Client: The target is a NUDIX domain-containing protein from Gammaproteobacteria, and the stretch shown may be one domain of it.
Target sequence: MNKACPLVIRKNNEQYEFLAFEHPLAGNQIVKGTIESGESLEAACERELFEESGLVGKVVSDLGCWDAKFEGQVWGFCEIELDSTPAERWEHSCLDDNGHTFRFYWQALDSQLDENWHPLFKGAIEYVKSAITNTGTRLVNSRVL
Starting minibinder, 63 residues: GVEDWNDDDAIEFLAEFISKNRRLIEARLEELRANGASPEEIAELLDEYIIELGRRAYRALAR

This is the structural model for those sequences.
């Protein structure tokens, strides 16, 4: 397992949504980053969330891992509980590839992802849906947004 | 060429990148024409631009 994926899920008007962003060159993604040497999955998730989105939160559930079959990557997923309620949309400048600006928004979990999502991330979201359903895991944010 | 892109996945990624980023590529083409670039200059500079942006997009995906 070499990639950390912090998942932020909320309930809005009876619909589950997850935090996504638009990359200016690579399309829509979720937060993901490399787990550093000696770093736990949980710590990497919290760190990458802050670095890529500016949000602060804590891991509350481990959703397992997924072999992306891409560049030797195995992605570990954790559900995050945020310290505070974020805006509906915002931008965050990341130092990745010349400080590209990520445009954050909320994506409906049960929506069909369009062609602005690379198949890699479509596969990741299908894994997440399956992990939530198969574990019977109750989403932390299902109570209140 | 793109050495990091010599497998089938890299070729497919670059083709998809061009399709999805046509507006950026067309804007660069229009800029080169407005600056008086010759057809040969346009071919070379536009290829370099596409490859550079494609590399950035791939790194963003593989991050």
């Amino acid at each position: 397992m070499n990639k950390a994926c912090p998942l932020v899920i909320r309930k809005n008007n009876e619909q589950y949504e997850f935090l996504a962003f638009e990359h200016p060159l690579a399309g829509n993604q979720i937060v993901k980053g490399t787990i550093e040497s000696g770093e736990s999955l949980e710590a990497a998730c919290e760190r990458e969330l802050f670095e890529e989105s500016g949000l602060v939160g804590k891991v509350v559930s481990d959703l397992g891992c997924w072999d992306a079959k891409f560049e030797g990557q195995v992605w570990g997923f954790c559900e995050i509980e945020l310290d505070s309620t974020p805006a509906e949309r915002w931008e965050h400048s990341c130092l990745d590839d010349n400080g590209h600006t990520f445009r954050f928004y909320w994506q409906a979990l049960d929506s069909q992802l369009d062609e602005n999502w690379h198949p890699l991330f479509k596969g990741a979201i299908e894994y997440v849906k399956s992990a939530i359903t198969n574990t019977g895991t109750r989403l932390v944010n299902s109570r209140v947004l | 060429g793109v050495e990091d892109w010599n497998d089938d996945d890299a070729i497919e990624f670059l083709a998809e990148f061009i399709s999805k980023n046509r507006r950026l590529i067309e804007a660069r083409l229009e800029e080169l024409r407005a600056n008086g670039a010759s057809p040969e200059e346009i071919a070379e500079l536009l290829d370099e631009y596409i490859i550079e942006l494609g590399r950035r997009a791939y790194r963003a995906l593989a991050r």

Consultant: Every structure and binding effect discussed here is a computed estimate, not a measurement, and would need experiments to confirm it.

Client: The first candidate carries Lys20Gly + Asn21Val + Leu61Asn. Positions 20 and 21 are in helix 1, and 61 is near the end of helix 2. How does it compare with the parent, here the starting design?

Consultant: It ranks far worse, so the parent stays. In the parent, the binder's Leu61 lies against the target's Phe70, His118, Leu120 and Phe121, while its backbone hydrogen-bonds to Lys32. Lys20 and Asn21 make only faint contacts, with Glu115 and with Pro24 and Leu25. The candidate has no reliably predicted placement on the target, so its new contacts can't be read. Polar Asn61 probably suits that greasy patch poorly, but the three replacements aren't separated.

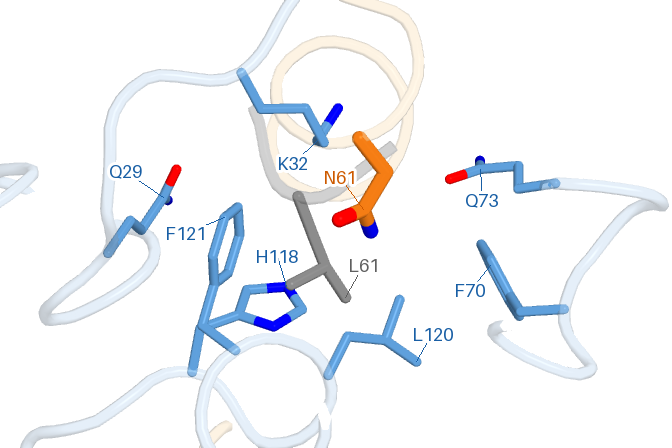
Leu61Asn, with the old side chain in gray, the new one in orange and target residues including Phe70, His118, Leu120 and Phe121 in blue. These views use one predicted model apiece and draw its polar contacts as dashes; the text goes by what most predictions agree on, which may be fewer bonds.

Client: Now position 61 alone: Leu61Ile.

Consultant: This one ranks better and becomes the parent, carrying Ile61 forward. The backbone hydrogen bond to the target's Lys32 survives, as does contact with His118. Ile61 gives up Phe70, Leu120 and Phe121 and gains Ala26, while the binder's Arg56 now touches Asn98. That is fewer contacts at position 61, not more, so the contacts don't explain the gain. What can be said is that the side chain stays greasy.

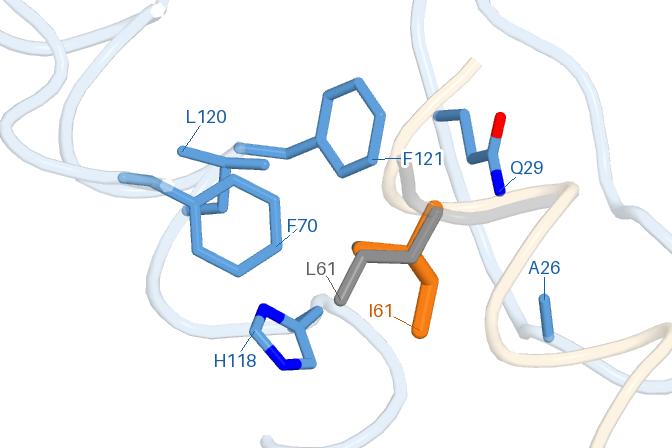
Leu61Ile beside the target's Ala26, Phe70, His118, Leu120 and Phe121.

Client: Next, Glu16Phe + Arg22Ile in helix 1, with Ala57Val in helix 2.

Consultant: The predicted effect is positive, and all three replacements pass into the new parent. Glu16 had no lasting contact with the target; Phe16 lies against Ala26 and His118. Ile22, like Arg22 before it, touches nothing consistently, and Val57 keeps Ala57's contact with Leu25. Elsewhere, the binder's Trp5 gains a hydrogen bond to Glu71, Lys20 gains one to Asn116, and Glu12 reaches Pro119. A greasy aromatic ring plausibly suits Ala26 and His118 better than a charged side chain, though the trio can't be divided.

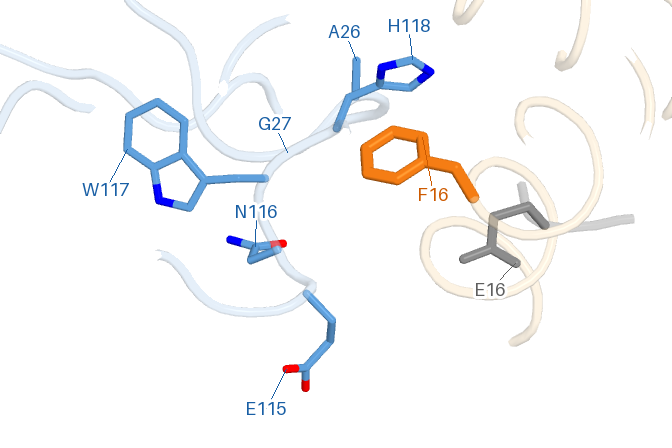
Glu16Phe near the target's Ala26, Glu115, Asn116, Trp117 and His118.

Client: What about Glu12Asp + Ala43Asp + Tyr58Phe? Position 12 is in helix 1, the other two in helix 2.

Consultant: It ranks worse, and the parent is kept. Glu12 touches the target's Pro119, and the shorter Asp12 loses that contact. Position 43 meets no target residue steadily before or after. Tyr58 hydrogen-bonds to Glu71 and rests against it; Phe58 cannot make that bond, but touches Phe70 as well as Glu71. Nothing here shows which replacement costs the most.

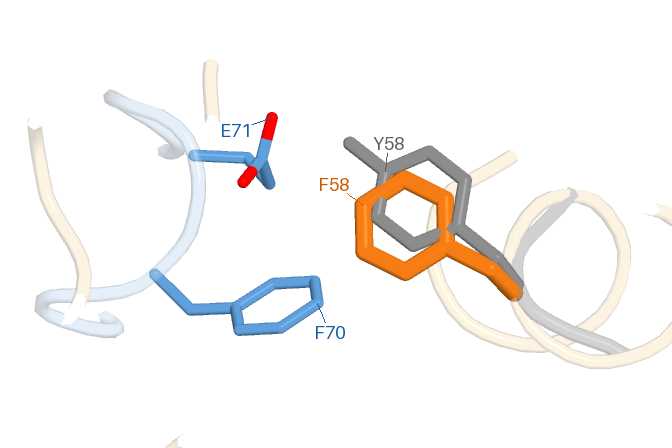
Tyr58Phe beside the target's Phe70 and Glu71.

Client: And Lys20Leu + Leu24Val + Tyr58Met?

Consultant: A large predicted loss, so the parent stands. Lys20 hydrogen-bonds to the target's Asn116; Leu20 can't, and leans on Ala26 instead. Val24 loses Leu24's slight touch on Leu25. Met58 drops the hydrogen bond to Glu71 and sits against Phe70. The binder's Gly1 and Asn21 also lose their hydrogen bonds, to Glu71 and to the backbone of Leu25. Trading polar contacts for greasy ones may be part of the cost, but the blame can't be assigned.

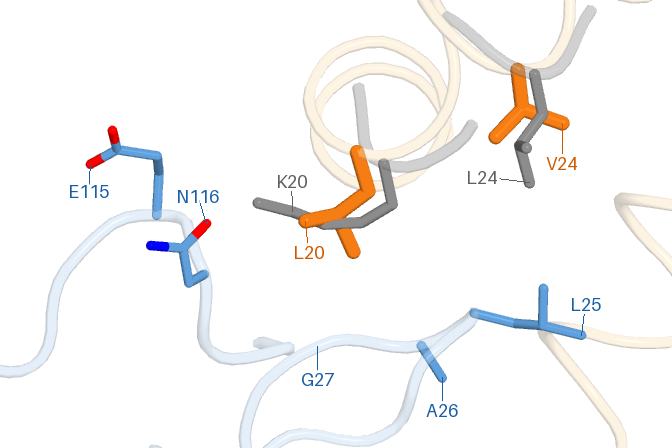
Lys20Leu and Leu24Val near the target's Leu25, Ala26, Glu115 and Asn116.

Client: Glu12Arg by itself?

Consultant: It is predicted to destabilize the complex, and the parent remains. Yet Arg12 still touches the target's Pro119, as Glu12 does. Around it, the binder's Trp5 and Tyr58 gain contact with Phe70 while Ile61 loses it. These contacts don't account for the drop. The reversal from negative to positive charge may matter.

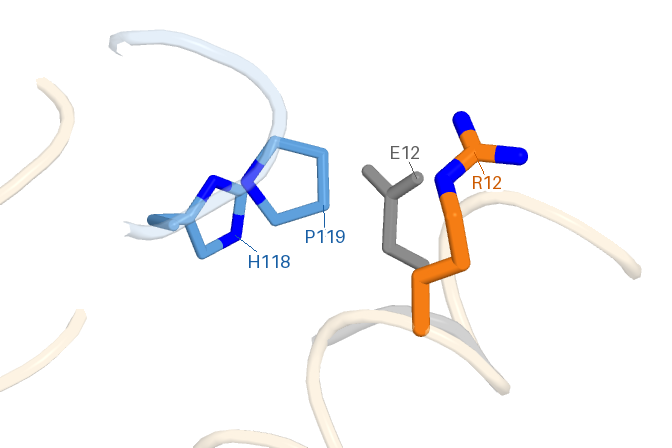
Glu12Arg beside the target's His118 and Pro119.

Client: Then Glu12Gln + Lys20Met + Ala62Leu, the last near the end of helix 2.

Consultant: Essentially level with the parent, which is retained. Gln12 keeps the contact with the target's Pro119. Met20 loses Lys20's hydrogen bond to Asn116 but still touches that residue. Leu62 preserves Ala62's backbone hydrogen bonds to Lys3 and Gln73 and its contact with Phe70, adding Glu71. The level result could mean that all three are tolerated, or that gains and losses cancel.

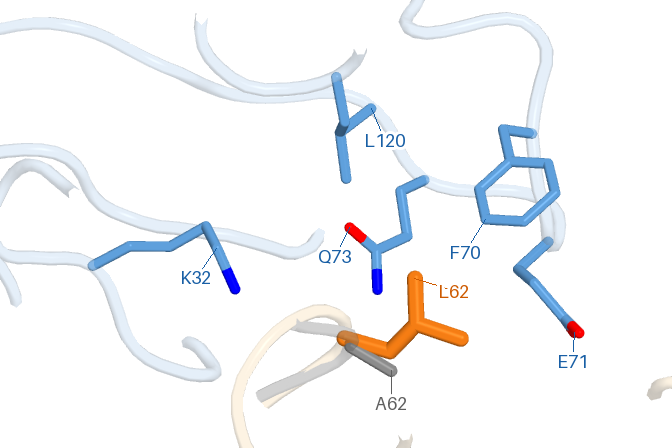
Ala62Leu among the target's Lys32, Phe70, Glu71, Gln73 and Leu120.

Client: Tyr58Phe, this time alone?

Consultant: No real change is predicted, and the parent keeps Tyr58. Phe58 loses the hydrogen bond to the target's Glu71 but still rests against it, so that bond seems to add little. The replacement is therefore unlikely, by itself, to explain the loss when it came with Glu12Asp and Ala43Asp.

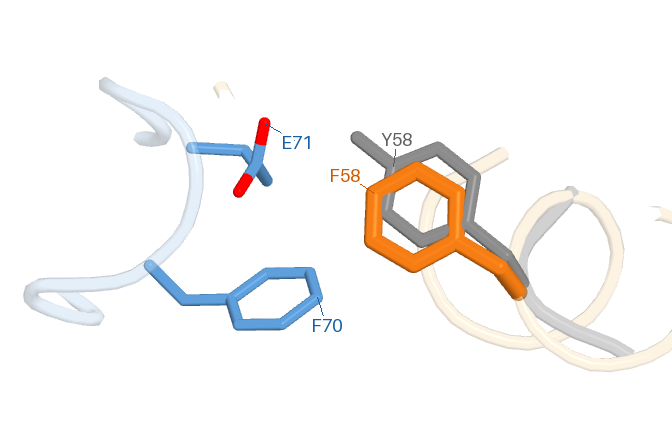
Tyr58Phe, as a lone replacement, with the target's Phe70 and Glu71.

Client: Asn21Asp + Ala62Leu + Arg63Tyr, where 63 is the binder's last residue?

Consultant: It ranks far lower, and none of the three is kept. Arg63 forms salt bridges with the target's Glu52 and Asp96, plus backbone hydrogen bonds to Lys3 and Lys32. Tyr63 has only faint contacts there. Asp21 loses Asn21's hydrogen bond to the backbone of Leu25, while Leu62 keeps its neighbors and gains a backbone hydrogen bond to Lys32. The likeliest reason is that uncharged Tyr63 cannot pair with the acidic residues, though Asp21 may contribute.

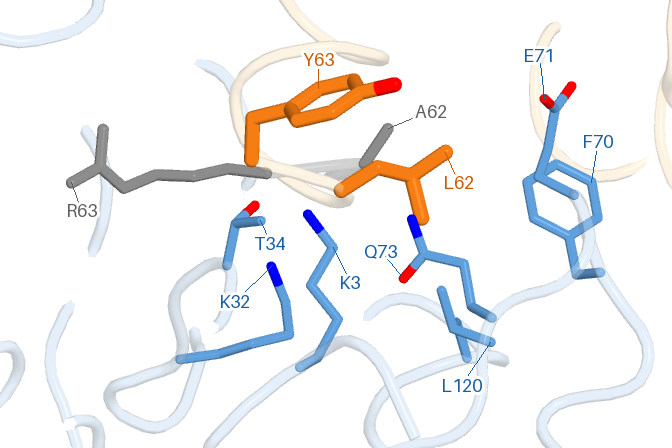
Arg63Tyr and Ala62Leu near the target's Lys3, Lys32, Phe70, Glu71 and Gln73.

Client: Glu12Ala alone?

Consultant: A predicted loss; Glu12 stays in the parent. Ala12 keeps only a trace of the contact with the target's Pro119, and the binder's Trp5 loses its hydrogen bond to Glu71. Ala12 is probably too short to cover Pro119, but Arg12 did reach it and also ranked worse, so that contact alone isn't enough.

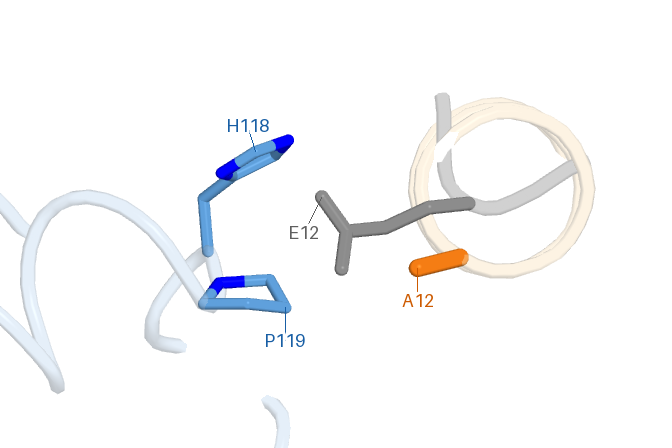
Glu12Ala beside the target's His118 and Pro119.

Client: Gly1Lys + Phe16Ser + Arg59Lys, which touches the first residue, helix 1 and helix 2?

Consultant: The predicted effect is strongly negative, and the parent carries on. Phe16 covers the target's Ala26 and His118; Ser16 turns to Glu115 and hydrogen-bonds to Asn116. Lys1 loses Gly1's backbone hydrogen bond to Glu71, and Lys59, despite its matching charge, loses Arg59's salt bridge with Asp97. Small, polar Ser16 probably can't replace the aromatic contact, but three sites change at once.

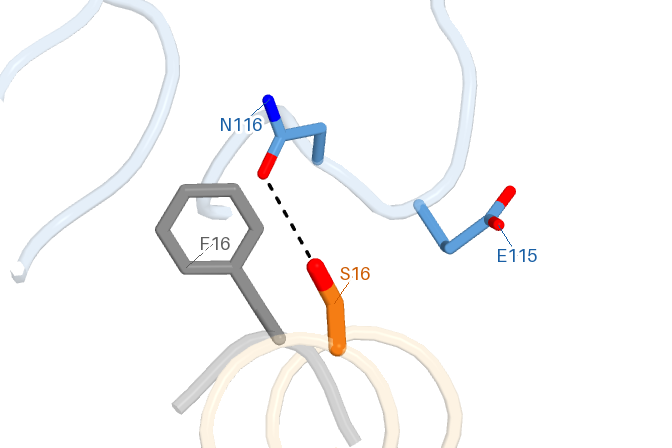
Phe16Ser near the target's Glu115 and Asn116, with the old binder laid onto the new pose.

Client: Glu12Asp + Phe16Trp + Arg56Gln, with 56 in helix 2?

Consultant: This candidate ranks worse, leaving the parent unchanged. Trp16 keeps contact with the target's Ala26 and His118 and adds a hydrogen bond to the backbone of Glu115. Gln56 still touches Leu25 and gains a hydrogen bond to His100. Asp12, however, loses Pro119, and Gly1 loses its bond to Glu71. The shorter Asp12 is a plausible culprit, but the bulkier Trp16 isn't cleared.

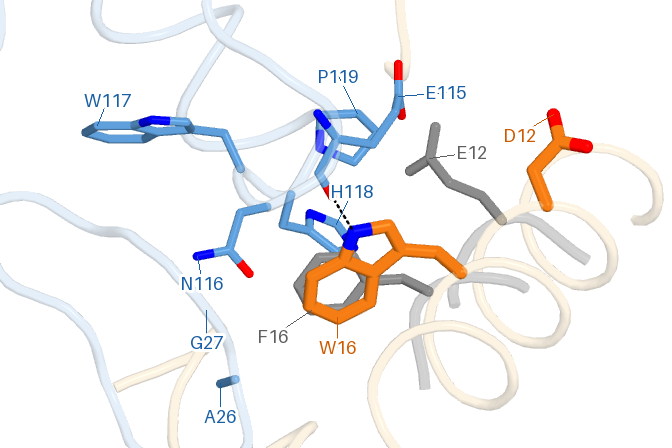
Phe16Trp and Glu12Asp near the target's Ala26, Glu115, Asn116, His118 and Pro119.

Client: Leu24Val + Ala60Leu + Arg63Trp?

Consultant: It ranks far worse, and the parent is kept. Trp63 retains the backbone hydrogen bonds to the target's Lys3 and Lys32 but loses the salt bridges with Glu52 and Asp96. Leu60 keeps Ala60's contact with His23 and its backbone hydrogen bond to Gln29, and adds Ala26, Asp97 and Phe102. Val24 matches Leu24's faint touch on Leu25, which the binder's Leu53 and Arg56 no longer contact. As with Tyr63, the missing positive charge is a likely factor, not an isolated one.

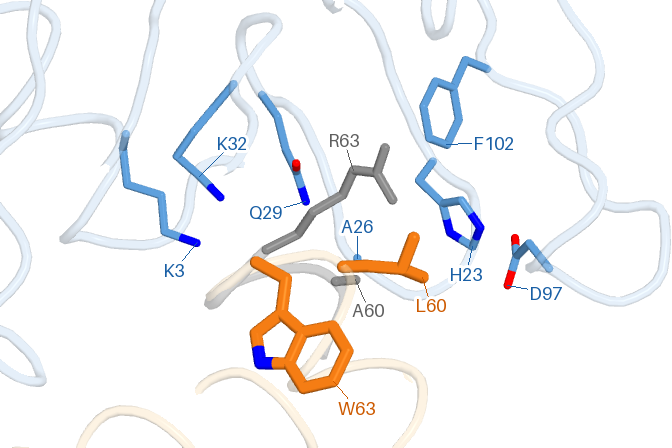
Arg63Trp and Ala60Leu near the target's Lys3, His23, Lys32, Asp97 and Phe102.

Client: Phe16Gln + Arg56Glu + Ile61Phe?

Consultant: A predicted loss, with no change of parent. Phe61 actually touches more of the target than Ile61: Ala26, Phe70, His118, Leu120 and Phe121. Gln16 swaps the aromatic contacts for a hydrogen bond to His118. Glu56 keeps Leu25 and hydrogen-bonds to His100, but the binder's Arg59 loses its salt bridge with Asp97. Losing the ring at 16 may outweigh the additions at 61, though the candidate can't prove it.

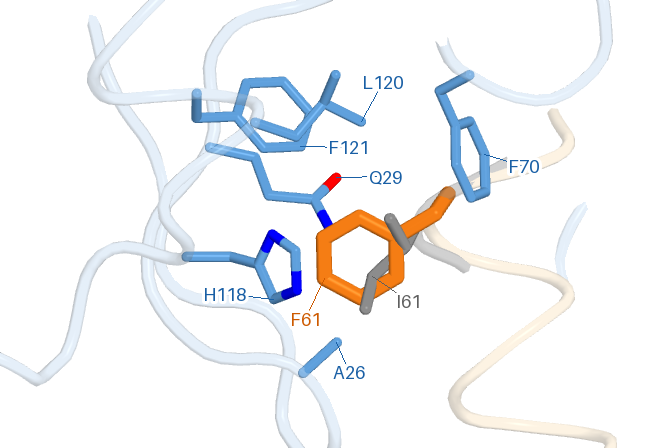
Ile61Phe among the target's Ala26, Phe70, His118, Leu120 and Phe121.

Client: Asp9Glu in helix 1, with Ile42Val + Arg56Gln in helix 2?

Consultant: It ranks better, and all three replacements enter the new parent. Positions 9 and 42 have no steady target contact before or after. Gln56 keeps Arg56's contact with the target's Leu25, adds Asn98, and hydrogen-bonds to His100. The binder's Arg59 exchanges its salt bridge with Asp97 for a hydrogen bond to the backbone of Asp96. Neutral, polar Gln56 plausibly suits this spot, but it shares the credit with two silent partners.

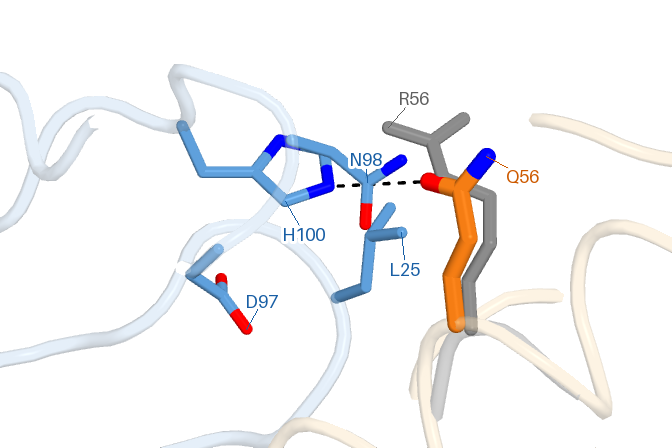
Arg56Gln near the target's Leu25, Asp97, Asn98 and His100.

Client: And Glu12Asp + Asn21His + Leu53Phe, the last in helix 2?

Consultant: A large predicted loss, so the parent holds. Asp12 gives up the target's Pro119 for a faint touch on His118. His21 keeps Asn21's hydrogen bond to the backbone of Leu25 and also rests against that residue, which Phe53 still touches, as Leu53 did. Gly1 loses its bond to Glu71, and Gln56 its contact with Asn98. The shorter Asp12 may contribute, but the contacts don't explain so large a drop.

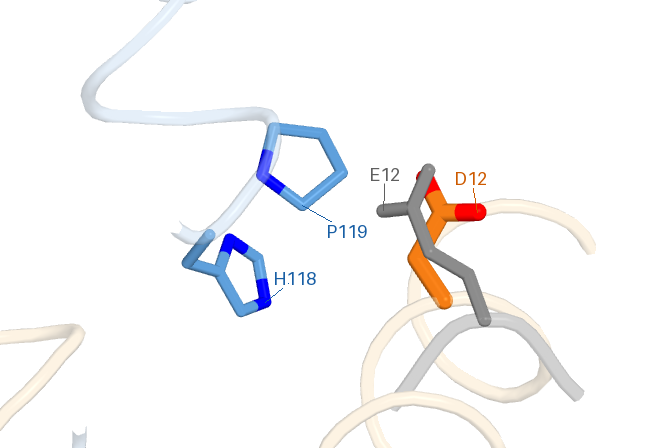
Glu12Asp beside the target's His118 and Pro119.

Client: Which design is best overall, then?

Consultant: The parent that stands after that last comparison, ranked far better than the starting design. It carries Asp9Glu, Glu16Phe, Arg22Ile, Ile42Val, Arg56Gln, Ala57Val and Leu61Ile.
Final sequence: GVEDWNDDEAIEFLAFFISKNIRLIEARLEELRANGASPEEVAELLDEYIIELGRQVYRAIAR

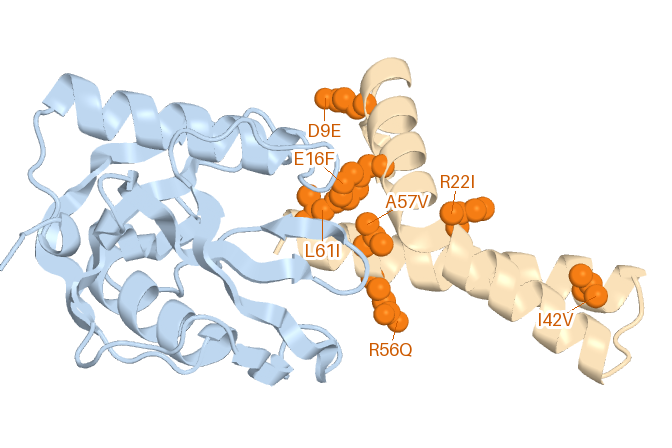
The whole final complex, with the target in pale blue, the binder in pale orange and the side chains that differ from the start as orange spheres.

Client: What does this target want from a binder?

Consultant: The predictions favor a greasy residue at 61, facing the target's Phe70 and His118. Isoleucine is the clearest choice, since it was tested alone; Asn61 and Phe61 appeared only in losing combinations. At 16, they favor phenylalanine against Ala26 and His118: serine, glutamine and tryptophan all came with losses, each in company.

At 63, they favor arginine, whose charge pairs with acidic residues of the target, Glu52 and Asp97 in the final model. Both aromatic substitutes came with large losses. At 12, glutamate is favored. Alanine and arginine each rank worse alone, aspartate came with a loss every time, and glutamine appeared only in a level combination.

Glutamine at 56 can reach His100 and Asn98, but it has appeared in both better and worse candidates, so its support is tentative. Position 58 is forgiving: tyrosine and phenylalanine rank alike. The small alanines at 60 and 62 already fit, and leucine there has shown no clear benefit.

What to avoid, on these predictions, is removing the charge at 63, shortening or reversing the charge at 12, or giving up the aromatic ring at 16. Counting contacts is also a poor guide: Ile61 ranks better with fewer, and Arg12 worse with its main contact intact.